# Fitting a nanobody to a single-stranded DNA-binding protein

A lone tryptophan sits on a strand of our target, a single-stranded DNA-binding protein from Clostridia. It shares the site with charged side chains, glycines and several hydrophobic residues.

Here is the target: MNNVSLVGRLAGDPGLRYTEGGTALAGFVLAVDRPYTDENGEKEVEFIKIVAFGKVGEACAKYLSKGRRVGVGGSLRTARWQGEDGRSRQRVEVVARMVEFLDGKHRYEQNANEENEGSESNG

Here is our starting nanobody: QVQLVESGGGSVQAGGSLRLSCAASGQFSRIKAVGWFRQAPGKEREGVAALDTEYGITYYADSVKGRFTVSLDNAKNTVYLQMNSLKPEDTALYYCAATLDDPKFYLRPEEYKYWGQGTQVTVSA

Here is the predicted structure of the unmutated complex.
């Protein structure tokens, strides 16, 4: 069994779709800070794709948006595809077994103005 | 190997709405992301909205957040941009773009290889 635990903020709004069998499939990208800075003194951020099925997925799609802070517990898996040059590409992503919403009830901010956190650019 | 055709542009008064369509053909199943970009005269092309096709994750420029919505209809291989509460500063040539690789930054034009011809959106005061 593989296990991953992550804490971070959503870098974009979650997507939701359904498999042919009717199972909810939600996705989002989690921005996770690295403990180190780069050569320019800038904090580096890992962007980790999170996939959630079923009720967990539906809750994520319904209640989360860019900038929200969550804890994710799950397992690693590999997604594969053929890239622009015809070569195989792959990405490691997390299949969430649980997602904990960490921005408690003391959040006051409006959704439209809150996306600045958690999506820090390195550019 | 991917062809994109935009439609739905036109003229509208401020406060109005338009829906742009981007029909994709060719190797649609390999598209990993679709983005909408715009270019006003004398300005650089800028990202407006994008989605990943795998999970439907969406990204928006701050200037359009809450007003524009990007969506995908897999059955029609078509991506839409619903533009509400339009302002004169939204006037631009709008482009649809696609890539077969995961973008690092979904709103950056250099991440996208395939581009449509553009459709004009004009918003009058």
């Amino acid at each position: 069994m593989n296990n991953v635990s992550l804490v971070g903020r959503l870098a974009g709004d979650p997507g939701l779709r359904y498999t042919e069998g009717g199972t909810a499939l939600a996705g989002f990208v989690l921005a996770v800070d690295r403990p180190y800075t780069d050569e320019n003194g800038e904090k580096e951020v890992e962007f980790i794709k999170i996939v959630a099925f079923g009720k967990v997925g539906e809750a994520c799609a319904k209640y989360l948006s860019k900038g929200r802070r969550v804890g994710v517990g799950g397992s690693l898996r590999t997604a594969r595809w053929q890239g622009e040059d015809g070569r195989s590409r792959q990405r490691v992503e997390v299949v969430a077994r649980m997602v904990e919403f960490l921005d408690g009830k003391h959040r006051y901010e409006q959704n439209a103005n809150e996306e600045n956190e958690g999506s820090e650019s390195n550019g | 190997q991917v062809q994109l055709v935009e439609s739905g542009g036109g003229s509208v008064q401020a406060g109005g709405s338009l829906r742009l369509s981007c029909a994709a053909s060719g190797q649609f199943s390999r598209i990993k992301a679709v983005g909408w970009f715009r270019q006003a005269p004398g300005k650089e092309r800028e990202g407006v909205a994008a989605l990943d096709t795998e999970y439907g994750i969406t990204y928006y420029a701050d200037s359009v957040k809450g007003r524009f919505t990007v969506s995908l209809d897999n059955a029609k291989n078509t991506v839409y941009l619903q533009m509400n509460s339009l302002k004169p500063e939204d006037t631009a040539l709008y482009y649809c773009a696609a890539t077969l690789d995961d973008p690092k930054f979904y709103l950056r034009p250099e991440e996208y290889k395939y581009w449509g011809q553009g459709t004009q959106v004009t918003v009058s005061a």

Every structure and binding verdict here comes from computation rather than experiment. We number each chain sequentially, without an antibody scheme. Each design mutates the best binder so far, the template, and only improvements carry forward.

## 1. L100F

We begin with L100F in CDR3, where leucine rests on target Glu84 and its backbone hydrogen-bonds to Trp81 and Glu84. Predicted engagement is comparable to the template's. Phenylalanine repeats those contacts, apparently adding little, so leucine stays.

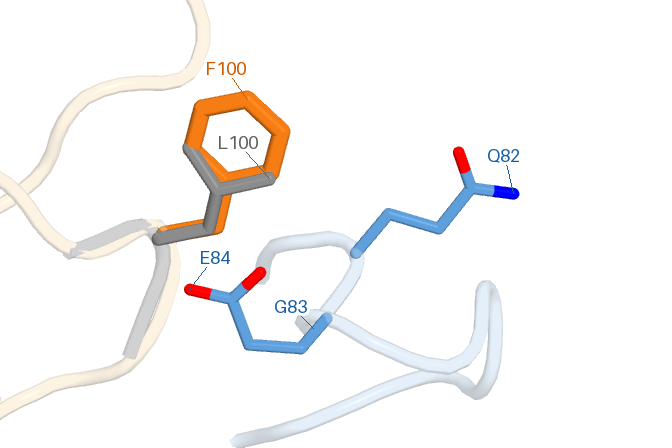
L100F beside target Gln82, Gly83 and Glu84, with the old side chain gray, the new one orange and target residues blue. Only one of the repeated predictions is pictured each time, with dashes for its possible hydrogen bonds; only those that persist from model to model count as bonds in the text.

## 2. T58R

T58R changes a CDR2 threonine that pairs backbones with target Asp13. Given this mutation, the binder is expected to bind better. Arginine keeps the pairing, lies against Asp13 and hydrogen-bonds to Pro14's backbone, probably thanks to its longer reach. This becomes our template.

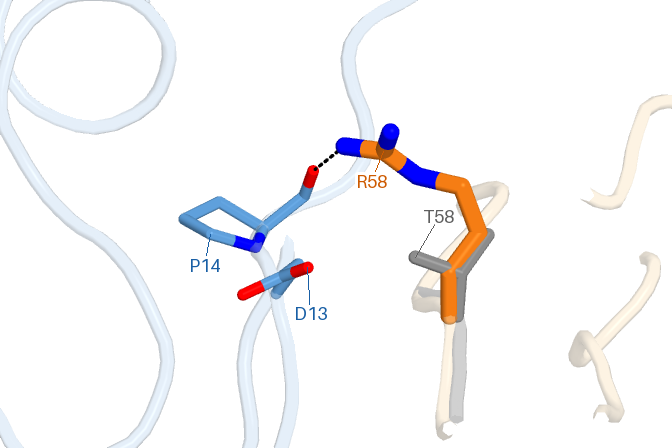
T58R beside target Asp13 and Pro14.

## 3. D102W

D102W replaces a CDR3 aspartate that touches target Trp81 and forms a salt bridge with Arg91. It produces a large predicted loss in binding. No reliable placement emerges; lost charge and added bulk are both plausible causes.

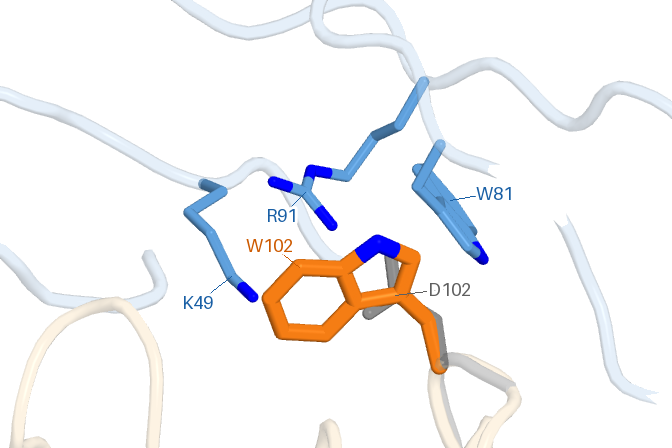
D102W overlaid on the template's pose, with target Lys49, Trp81 and Arg91.

## 4. E54I

E54I removes a CDR2 glutamate that pairs with target Arg91 and hydrogen-bonds through its backbone to Arg17. Modelled binding is diminished. The binder shifts, with isoleucine against Arg17 and its backbone bonded to Gly27. Losing two salt bridges, this one and binder Asp52's to target Lys49, may outweigh those gains.

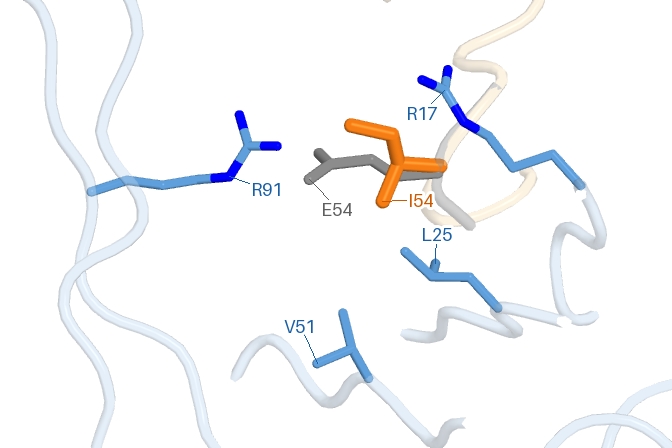
E54I, with the template overlaid on the new pose, near target Arg17, Leu25 and Arg91.

## 5. Y55T

Now Y55T. This CDR2 tyrosine lies across target Leu25, Gly27, Lys49 and Val51, and hydrogen-bonds to Arg77 and Glu93. Predicted engagement falls sharply. We get no trustworthy pose, but threonine is presumably too short to span that patch.

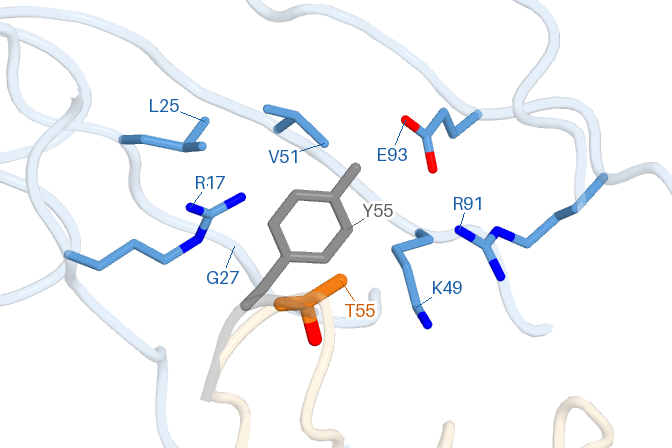
Y55T overlaid on the template's pose, with target Leu25, Lys49, Val51 and Glu93.

## 6. Y114H

Y114H alters a CDR3 tyrosine that touches and hydrogen-bonds to target Glu84. We expect this mutant to bind about as well as the template. Histidine, another polar ring, makes both contacts, which may explain the tie. Tyrosine stays.

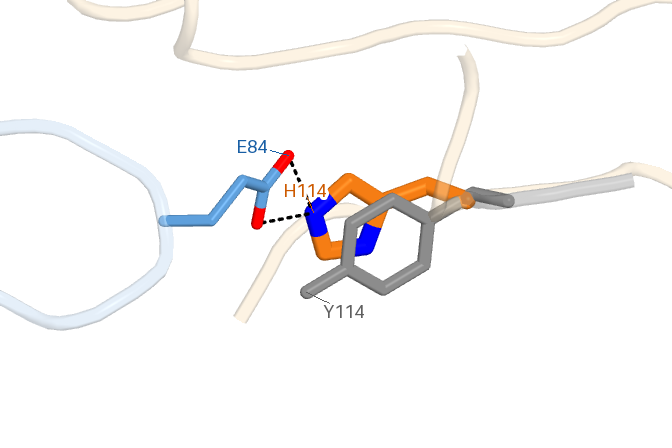
Y114H beside target Glu84.

## 7. I57W

I57W enlarges a CDR2 residue nestled against target Gly12, Gly27 and Phe28. It produces a large loss in computed binding. The pose moves, and tryptophan meets target Gly15, Ala26, Gly27, Lys49 and Val51, while binder Asp52 and Tyr55 lose Lys49. The ring seems to displace its neighbours.

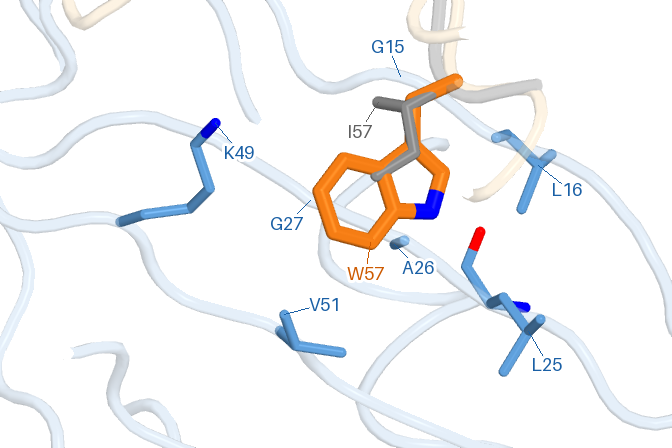
I57W, with the template overlaid on the new pose, near target Gly15, Gly27, Lys49 and Val51.

## 8. G56E+L100F

In G56E+L100F, we replace a CDR2 glycine that grazes target Asp13, Pro14 and Gly15, and the leucine resting on Glu84. Predicted binding is enhanced, and both mutations enter the template.

Glutamate only brushes those three residues and Arg17. Phenylalanine covers Gly83 and Glu84, with a backbone hydrogen bond to Trp81. L100F was neutral on an earlier template and G56E is untested alone, so we credit the pair.

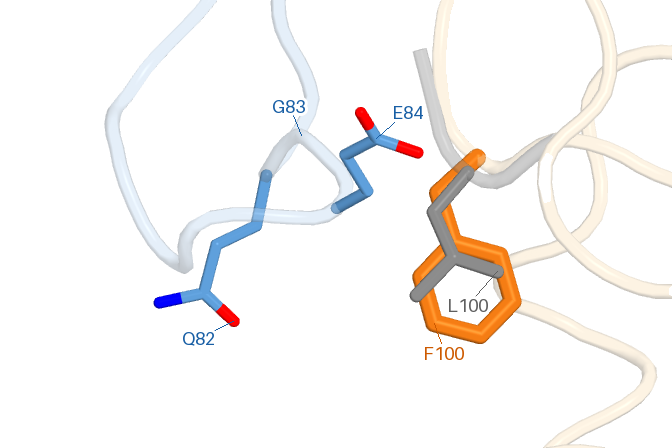
L100F beside target Gln82, Gly83 and Glu84.

## 9. Y55V

Y55V removes the ring covering target Leu25, Gly27, Lys49 and Val51, with its bonds to Arg77 and Glu93. Modelled engagement is greatly reduced. Valine retains Leu25 and Gly27 and pairs backbones with Leu16, but apparently cannot replace tyrosine's reach or hydroxyl.

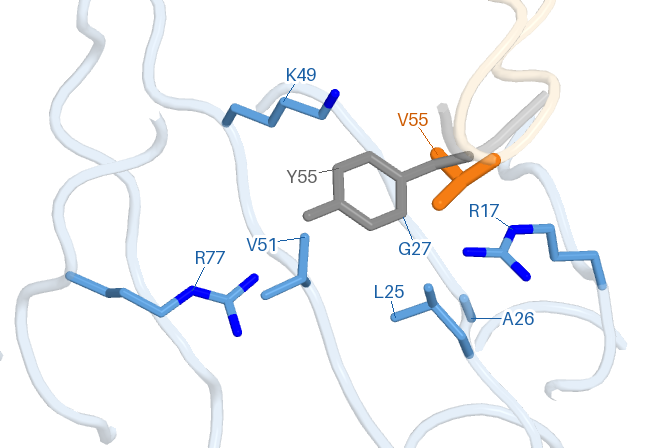
Y55V among target Leu25, Gly27, Lys49, Val51 and Arg77.

## 10. E54Y

E54Y replaces the glutamate that pairs with target Arg91 near the like-charged Glu93. With it, the binder is predicted to bind worse. Tyrosine hydrogen-bonds to Arg17 and leans on Arg17 and Leu25. As with isoleucine, new packing seems a poor trade for the salt bridge.

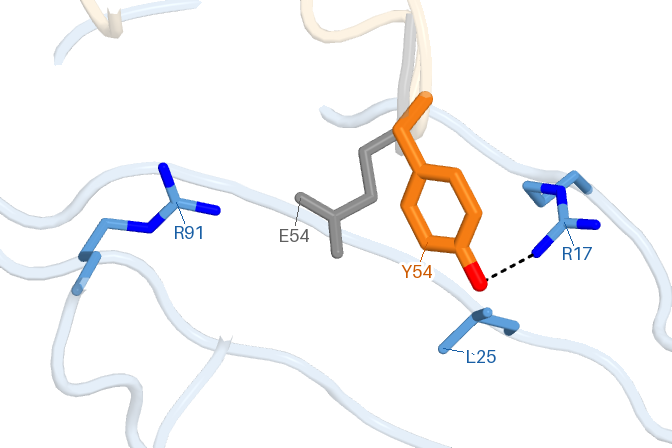
E54Y beside target Arg17, Leu25 and Arg91.

## 11. Y55I+Y59E

Y55I+Y59E exchanges two CDR2 tyrosines, one on the target patch around Leu25 and Val51, the other on Ala11 and Gly12. Together they produce a steep predicted loss in binding. No dependable pose results. Lost ring packing is plausible, but we cannot divide the blame.

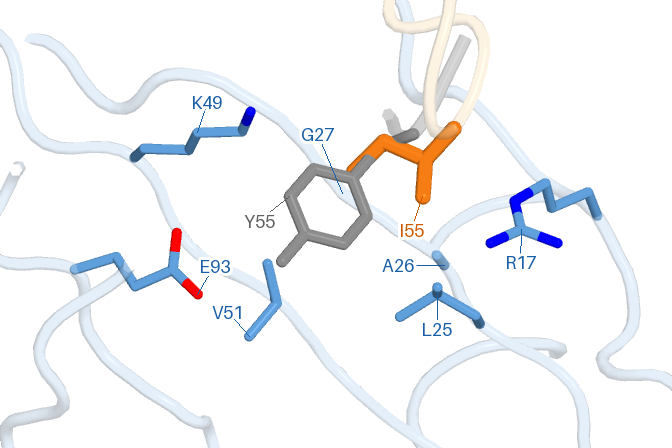
Y55I near target Leu25, Lys49, Val51 and Glu93.

## 12. D101H

D101H replaces a CDR3 aspartate bridging to target Arg89, close to acidic Glu84. Computed binding is essentially preserved. Histidine makes no lasting contact, so perhaps lost attraction and relieved repulsion cancel. We keep aspartate.

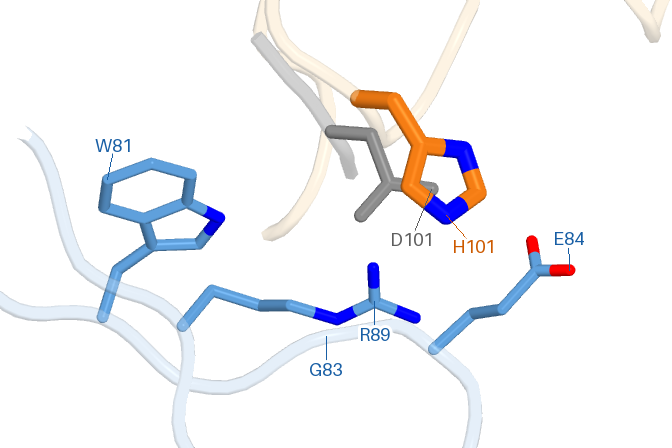
D101H near target Trp81, Glu84 and Arg89.

## 13. R58Y

R58Y swaps out the arginine that contacts target Asp13 and Pro14. Predicted engagement drops far below the template's. Tyrosine keeps only the backbone pairing, although binder Lys65 gains a salt bridge to Asp13. Arginine's side-chain contacts probably matter, but do not fully explain so large a drop.

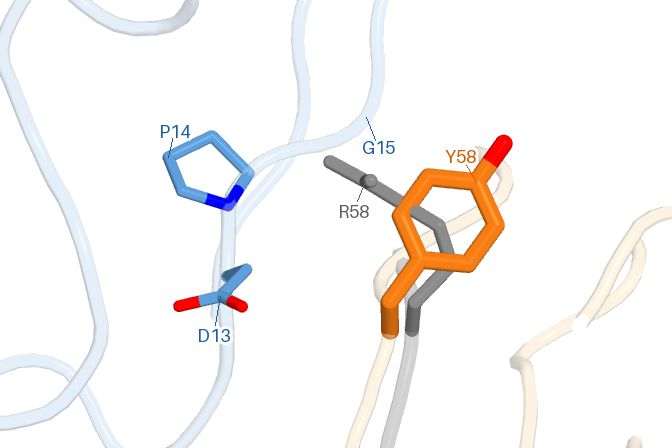
R58Y beside target Asp13, Pro14 and Gly15.

## 14. Y59G

Y59G strips away the ring lying on target Ala11 and Gly12. This mutant is expected to bind worse. Glycine holds no stable contact, binder Ile57 loses Gly12, and binder Arg58 loses Asp13. The tyrosine may steady this whole stretch.

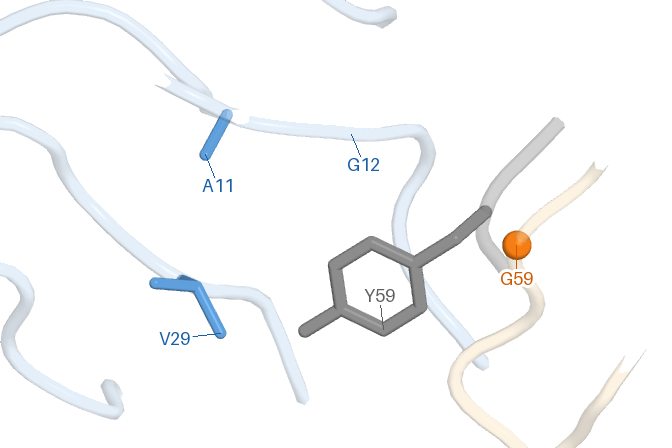
Y59G near target Ala11, Gly12 and Val29.

## 15. Y114R

Y114R changes a tyrosine that has no persistent target contact in the current template. It produces a predicted gain in binding. Arginine forms a salt bridge with target Glu84, and binder Glu56 settles against target Arg17. A full positive charge probably offers what tyrosine and histidine could not. This becomes our template.

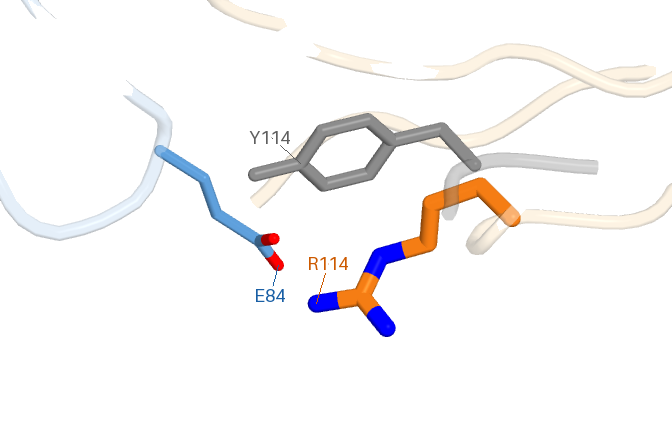
Y114R beside target Glu84.

## 16. D101Y+D102N

D101Y+D102N neutralizes two aspartates: the first pairs with target Arg89, the second with Lys49 and Arg91 while touching Trp81. Modelled binding is severely diminished, with no credible pose. The earlier single mutations make position 102 the likelier cause, but this design cannot separate them.

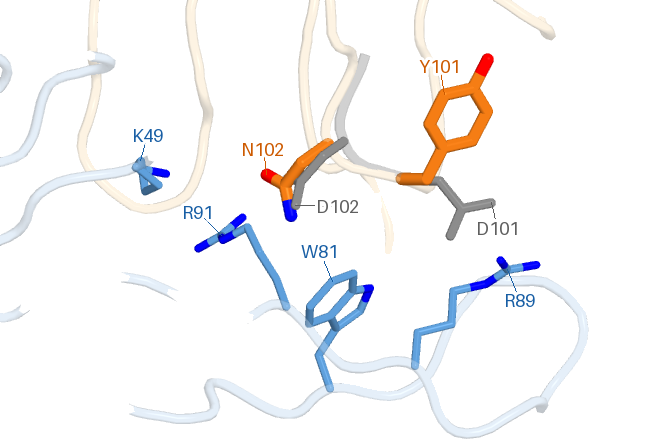
D101Y+D102N near target Lys49, Trp81, Arg89 and Arg91.

## 17. D102W

We revisit D102W on the newer template, where aspartate bridges target Lys49 and Arg91 and lies against Trp81 and Arg91. Predicted engagement is greatly reduced. Tryptophan keeps that packing but neither salt bridge, and binder Tyr55 loses its bond to target Glu93. Packing apparently cannot substitute for charge here.

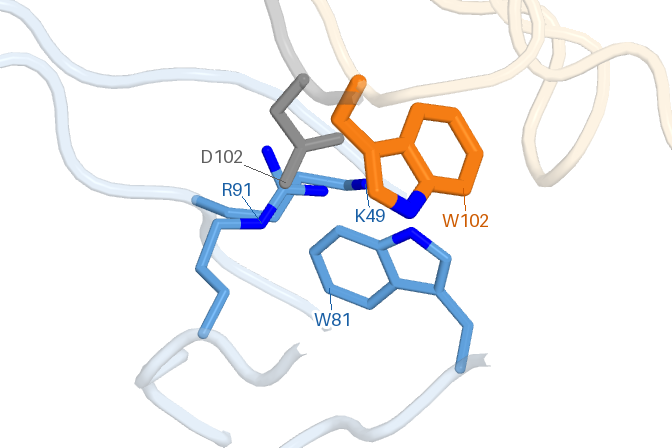
D102W beside target Lys49, Trp81 and Arg91.

## What this target wants

Our best design is G56E+T58R+L100F+Y114R, with a confidently modelled interface and far better predicted binding than the start.

Its sequence is: QVQLVESGGGSVQAGGSLRLSCAASGQFSRIKAVGWFRQAPGKEREGVAALDTEYEIRYYADSVKGRFTVSLDNAKNTVYLQMNSLKPEDTALYYCAATFDDPKFYLRPEEYKRWGQGTQVTVSA

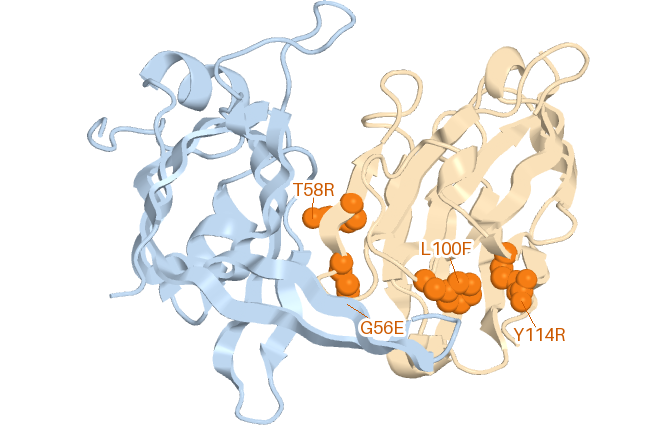
The final complex, with the target pale blue, the binder pale orange and the mutated side chains as orange spheres.

In the binder's CDR2, the predictions favor tyrosine at 55, combining broad packing with hydrogen bonds, and a compact isoleucine at 57. They favor arginine at 58 and tyrosine at 59 along the target loop from Ala11 to Pro14.

They also favor matched charges: glutamate at 54 and aspartate at 102 facing target Arg91, the latter also reaching Lys49 and resting on Trp81, and arginine at 114 facing Glu84. Binder Glu56 and Phe100 are supported as a pair, while position 101 tolerates histidine.

The predictions argue against shrinking either CDR2 tyrosine, putting large rings at 57 or 58, or trading the acids at 54 and 102 for hydrophobic bulk.